Q: The target is bacterial dCTP deaminase, dUMP-forming: MILSGEYIRERLGKDIFIDPFHEDQLNPNSYNLTLHNELLVYDNRELDMALDNSCSRLIVPSGGLLLEPSRLYLGRTVEFTETRNFVPMLEGRSSIGRLGLFVHVTAGFGDVGFRGYWTLEIFCVQPVRIYAGVQICQIFYHTIEGTYRSYAGGKYHNNRGIQKSLLYREFSEPPSRPPSGTPATGLSSPSP

The starting minibinder is: GQNQLDMAAALAFLVYGNDPEVIELQKQFVEAQRNGDDDQLRDVVAQALEHLGYTEEEARERAERILADPIFREAAQFVAGIVERKLARRNQ

In silico complex, binder last:
């Protein structure tokens, strides 16, 4: 079952923690989270899953930042969250999606016991100007049945910043490859 | 441009639509993207546009232009990841 907004409020400080918390961000069945002003973008258009791919920082100024299509931006929530006893989940918002701006979360999501800032994966199909503090996504909570494992030992636990992929840590040795310098636009990703 | 606005509308429909017909369309979208099936992708995008109020003819024409746009492949892949997760939650 998904928790109602009133029940989320009731559990604040007990087993749901959202900091900062603002009443106007609470929805009937979720809580809106806001975009922090720091973004990361991978430096190279061609990425290697076995390597620690480098990123550059971007700061969203008060007048907004125009995002380019065909680029993956990594952001984070302003809010630090911790969730016990419930499964936290993030989704984008339909009004944001109608601008052609799509938000996905893959790291640290859905695990009971996760705490930290959420890393947001952001993609747009056309140029979109974004602003720090915008309610860019929403968190909602599922009940969980049975015995569960805490996320406390996960790769992304207690995240305090924007977290790029840590997949390279699963490799014993990086594969050999030529230097990348291809000036390709966007990441052409094969199937999952 | 108008093509990107149409693409955004179609993809947002696939992510956020809640009708029973949308669930089947979402499954077709994920499958078509996984298999690289351009004909099925075109049909899925056209059906999304029909649900948004375009005629069958307009939807088909717009879907062709959307798939010809170089950014569609990257956008579809990104959005398919979102849709696939939503489908997994529904199936338990």
């Amino acid at each position: 079952m998904i928790l109602s907004g009133e029940y989320i409020r009731e559990r604040l400080g007990k087993d749901i923690f959202i900091d900062p918390f603002h009443e106007d961000q609470l929805n009937p069945n979720s809580y809106n989270l806001t975009l922090h002003n720091e973004l990361l973008v991978y430096d190279n258009r061609e990425l290697d899953m076995a390597l620690d791919n480098s990123c550059s920082r971007l700061i969203v100024p008060s007048g907004g930042l125009l995002l380019e299509p065909s680029r993956l931006y990594l952001g984070r929530t302003v809010e630090f969250t911790e969730t016990r006893n419930f499964v936290p989940m993030l989704e984008g918002r339909s009004s944001i999606g109608r601008l052609g701006l799509f938000v996905h979360v893959t790291a640290g999501f859905g695990d009971v016991g996760f705490r930290g800032y959420w890393t947001l994966e952001i993609f747009c199909v056309q140029p979109v100007r974004i602003y720090a503090g915008v309610q860019i996504c929403q968190i909602f909570y599922h009940t969980i049945e049975g015995t569960y494992r805490s996320y406390a030992g996960g790769k992304y636990h207690n995240n305090r910043g924007i977290q790029k992929s840590l997949l390279y840590r699963e490799f014993s040795e990086p594969p050999s490859r030529p230097p990348s310098g291809t000036p390709a636009t966007g990441l052409s990703s094969p199937s999952p | 441009g108008q093509n990107q606005l149409d693409m955004a509308a179609a993809l947002a429909f696939l992510v956020y639509g809640n009708d029973p017909e949308v669930i089947e369309l979402q499954k077709q979208f994920v499958e078509a993207q996984r298999n690289g099936d351009d004909d099925q992708l075109r049909d899925v995008v056209a059906q999304a546009l029909e649900h948004l109020g375009y005629t069958e003819e307009e939807a088909r024409e717009r879907a062709e232009r959307i798939l010809a746009d170089p950014i569609f492949r990257e956008a579809a892949q990104f959005v398919a990841g979102i849709v696939e997760r939503k489908l997994a939650r529904r199936n338990q």

A: All structures and binding changes here are computed predictions, not measurements.

Q: What do binder edits L11I, A12E and R34N do together?

A: They are predicted to destabilize the complex severely, leaving no reliable pose. In the starting design, L11 and A12 on helix 1 rest against the target's F102, and A12 also meets G97. R34 has no steady contact. A charged glutamate may fit poorly there, but no edit is isolated.

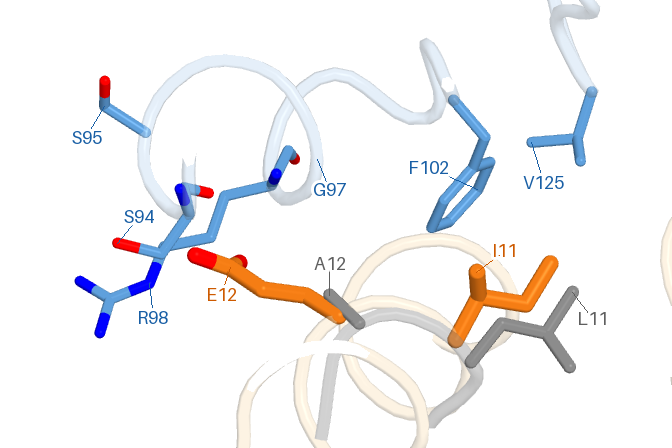
A12E and L11I overlaid on the earlier pose near target G97 and F102, with old side chains gray, new ones orange and target residues blue. In every panel, a dashed line is a polar contact in that particular model; some don't hold up in repeat predictions, and the text doesn't count them.

Q: What about Y16H, on helix 1?

A: It is expected to hurt badly. The tyrosine lies against target G92, R93 and S94 and hydrogen-bonds to the R93 backbone. With histidine, the binder has no dependable placement, so the cause is unclear.

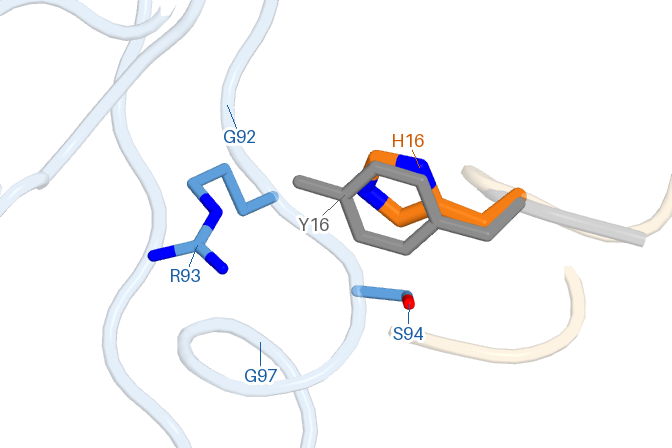
Y16H overlaid on the earlier pose beside target G92, R93 and S94.

Q: And A12M alone?

A: It is predicted to be strongly deleterious, with the pose again uncertain. Methionine keeps the position nonpolar, which suggests that the space by target G97 and F102 is too tight for a long side chain.

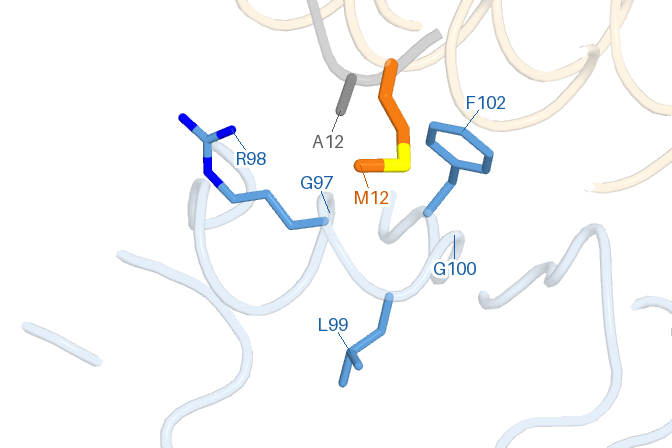
A12M near target G97, R98 and F102.

Q: How does A8R, one helical turn earlier, fare?

A: It is predicted to diminish binding sharply. A8 only grazes target residues G97 to G100, F102 and V125. No convincing pose emerges with arginine, whose bulk, or charge near target R98, may be hard to accommodate.

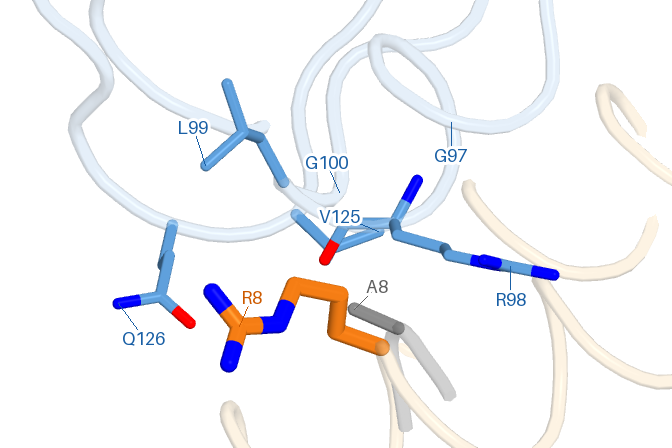
A8R near target G97 to G100 and V125.

Q: What does L52D do on helix 3?

A: It is predicted to stabilize the complex, and this design becomes the incumbent. The leucine has no steady target contact, whereas the aspartate forms a salt bridge with target R98. That added charge pair probably explains the gain.

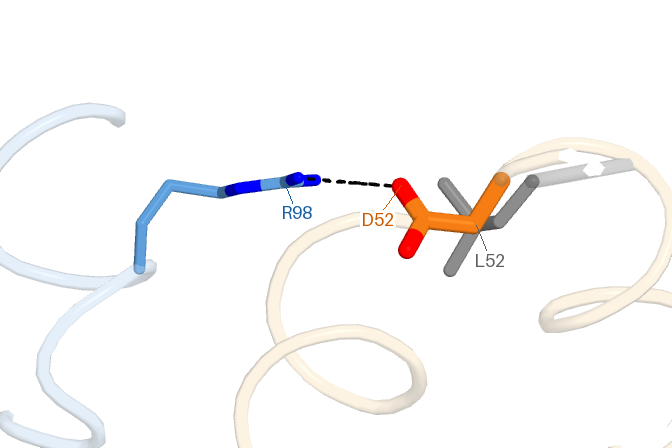
L52D beside target R98.

Q: What does Y16H do with D52 in place?

A: It is expected to hurt, so the incumbent stays. Histidine keeps the contacts with target G92, R93 and S94, including the backbone hydrogen bond, and binder R85 gains packing against target H104. These contacts don't explain the decline.

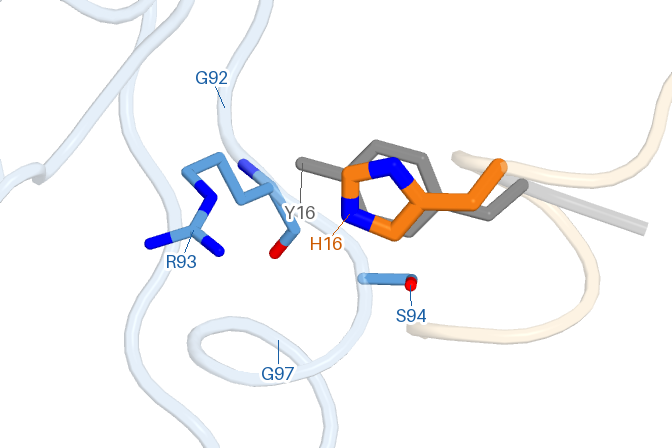
Y16H beside target G92, R93 and S94.

Q: And Q4R, near the start of helix 1?

A: This edit is predicted to boost binding, giving a new incumbent with R4 and D52. Arginine keeps glutamine's contact with target Q126 and adds a hydrogen bond to the V125 backbone. Its longer reach plausibly brings a donor to that loop.

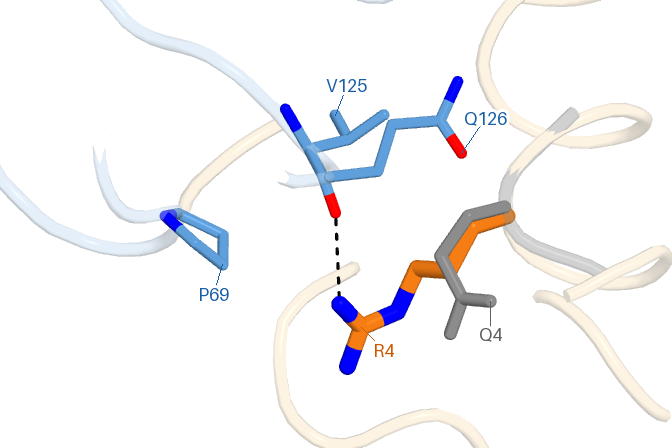
Q4R beside target V125 and Q126.

Q: How do L5V, L11I and I82H fare together?

A: They are expected to hurt considerably. Position 5 still just brushes target Q126, and position 11 still meets F102. On helix 5, H82 keeps isoleucine's contact with target H104, reaches F109 and hydrogen-bonds to E91. However, binder V15 loses F102, and Y16 gains contacts with E91 and F102 but loses its bond to R93. The rearrangement may cost more than the new contacts return.

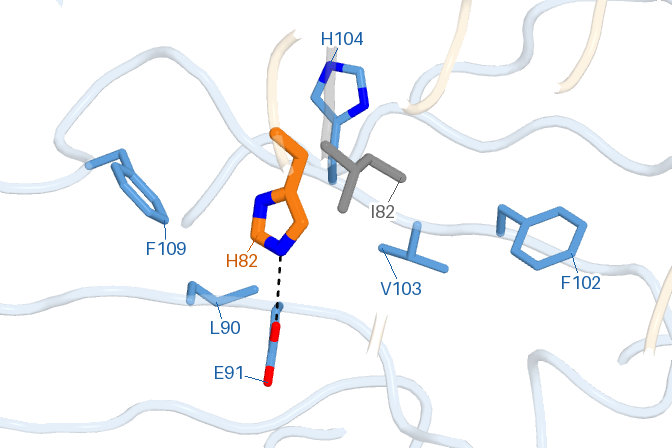
I82H among target E91, H104 and F109.

Q: What about R4K, L11Y and R85E?

A: The set is predicted to be highly deleterious and yields no trustworthy pose. Besides altering the contacts with target V125 and F102, it reverses the charge of binder R85, which hydrogen-bonds to target H104 and the V105 backbone. Glutamate's carboxylate cannot replace an arginine donor, though any of the edits could contribute.

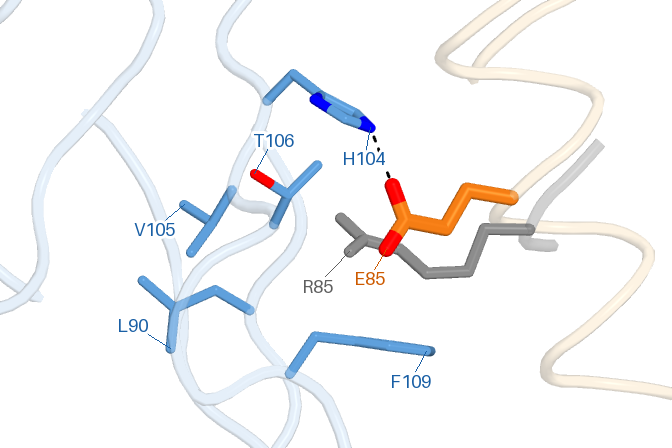
R85E near target H104, V105 and F109.

Q: And R4K with L11K and E74R?

A: They are predicted to destabilize the complex greatly, and the binder's placement is unresolved. L11K puts a charge where leucine meets target F102, while E74R reverses a residue that hydrogen-bonds to S70 and lies against F123. Either could be costly, as could shortening R4.

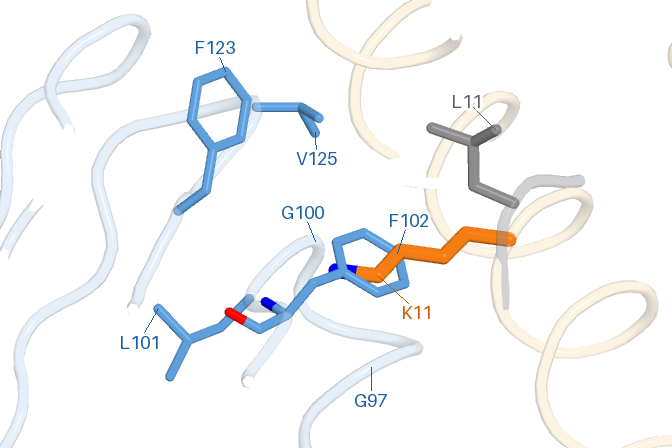
L11K overlaid on the earlier pose near target F102 and V125.

Q: What does I82S do alone?

A: It is predicted to diminish binding substantially. Isoleucine sits against target H104, while serine only skims V103 and H104. Binder Y16 gains F102, but V15 loses it, and the hydrogen bonds from Y16 to R93 and R85 to H104 disappear. Isoleucine's nonpolar bulk seems to support this patch.

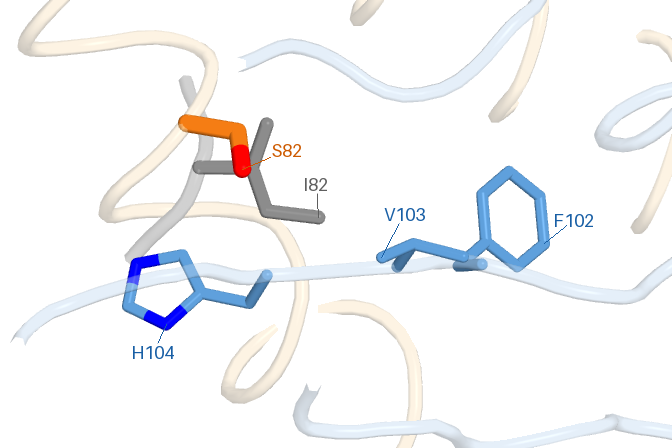
I82S near target V103 and H104.

Q: What about L5R, A8L and R85T?

A: Together they are expected to hurt a great deal. R5 has no steady contact, and T85 keeps target H104 and F109 but loses the V105 backbone bond. L8 presses against target L99, G100 and V125, while binder A12 loses G97 and R98 and the D52 salt bridge breaks. Leucine may wedge helix 1 away, although it isn't tested alone.

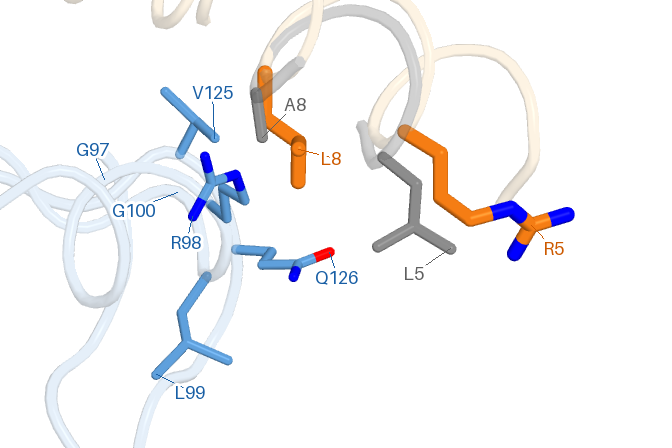
A8L and L5R near target G97 to G100, V125 and Q126.

Q: How do L5Q, F13V and Y16H fare, all on helix 1?

A: They are predicted to be beneficial, and all three join R4 and D52 in the new incumbent. Position 5 still hardly reaches target Q126, and position 13 has no steady contact before or after. H16 stays against G92, R93 and S94 without the backbone hydrogen bond. The contacts don't account for the gain. Since Y16H alone is unfavorable in two earlier designs, its effect may depend on its neighbors, or the other edits may outweigh it.

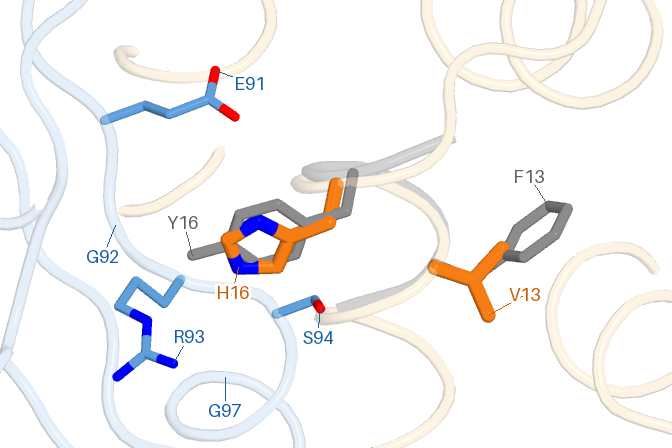
Y16H and F13V near target G92, R93 and S94.

Q: And A9F?

A: It is predicted to be roughly neutral, so the incumbent keeps A9. The ring rests on target R98, which alanine scarcely reaches, and binder Q5 gains hydrogen bonds to Q126 and the R98 backbone. There appears to be room here, but extra contacts bring no clear predicted benefit.

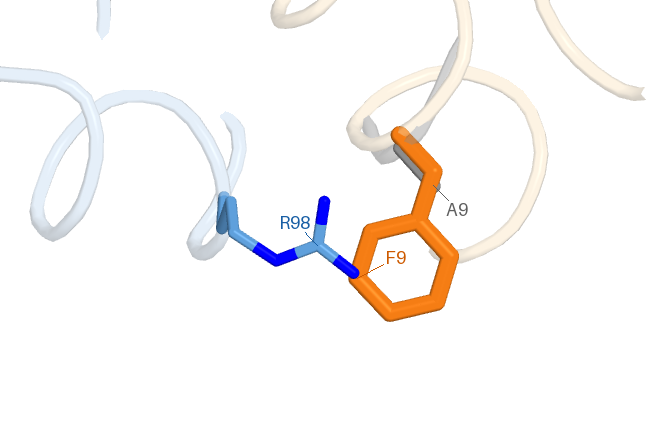
A9F beside target R98.

Q: What does I82T do?

A: It is predicted to destabilize the complex markedly. Like serine, threonine makes only glancing contact with target V103 and H104. It shares isoleucine's branching, so the missing feature is probably length or nonpolar surface.

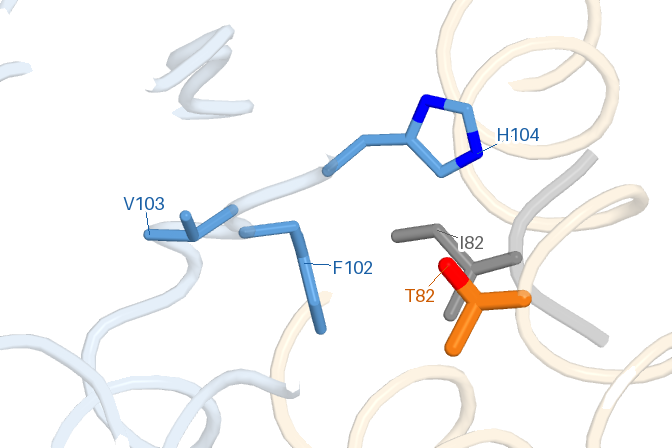
I82T near target V103 and H104.

Q: And L11Y by itself?

A: It is predicted to be very deleterious. Tyrosine keeps leucine's contact with target F102 and adds V125, so lost contacts aren't the explanation. A rigid ring with a polar tip may fit this nonpolar site less well.

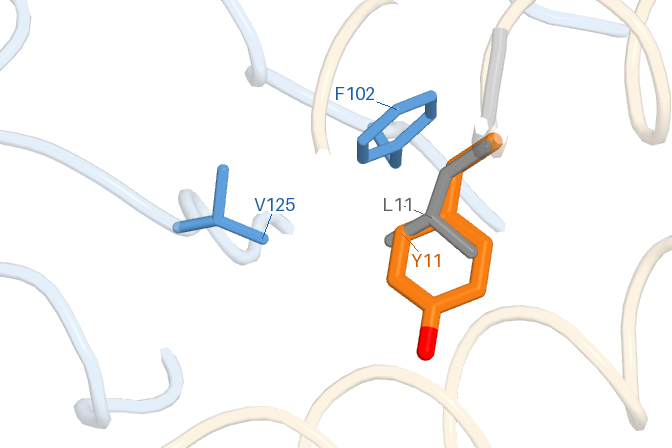
L11Y beside target F102 and V125.

Q: What about E74M, F78A and R89W on helix 5?

A: They are predicted to diminish binding greatly. M74 touches target S70 but loses the hydrogen bond and the F123 contact. F78 spans target F102, H104, E121, I122 and F123, whereas alanine keeps only F123. W89 adds V87 and F109 to its M89 contact, and binder V79 gains F123 as I71 loses it. Removing the F78 ring is a plausible cause, but it isn't isolated.

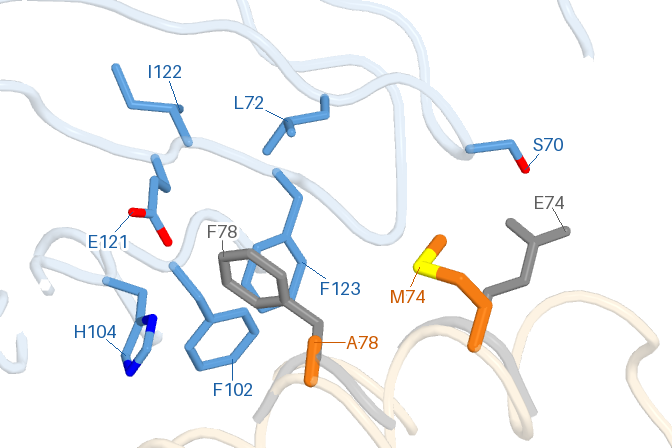
F78A and E74M near target S70, F102, H104 and F123.

Q: Which design is best overall?

A: The incumbent carrying Q4R, L5Q, F13V, Y16H and L52D is predicted to bind far better than the start, with a confidently modelled interface: GQNRQDMAAALAVLVHGNDPEVIELQKQFVEAQRNGDDDQLRDVVAQALEHDGYTEEEARERAERILADPIFREAAQFVAGIVERKLARRNQ

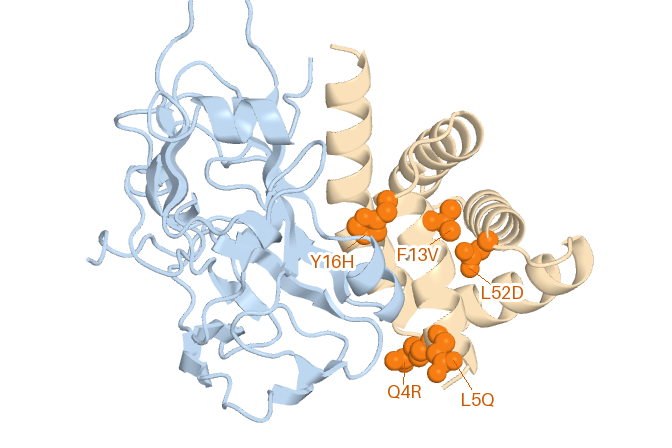
The final complex, with the target pale blue, the binder pale orange and side chains that differ from the start as orange spheres.

Q: What does this target want from a binder?

A: The predictions favor a close-fitting nonpolar core on the target's F102, H104, F123 and V125. Binder M7, L11 and V15 supply it from helix 1, and I71, A75, F78, V79 and I82 from helix 5. Leucine is preferred at 11 and isoleucine at 82, with a broad aromatic contact at 78 and small residues at 8 and 12.

Around that core, they favor an acid at binder position 52 for target R98 and arginine at 4 for the V125 backbone. The hydrogen bonds from binder E74 to target S70, and from R85 to H104 and V105, look worth keeping, though those positions change only in combinations. Position 16 covers target G92 to S94, with histidine favored only alongside Q5 and V13.

The predictions argue against long side chains at 8 or 12, tyrosine at 11 and small polar residues at 82, and against judging an edit by its added contacts alone.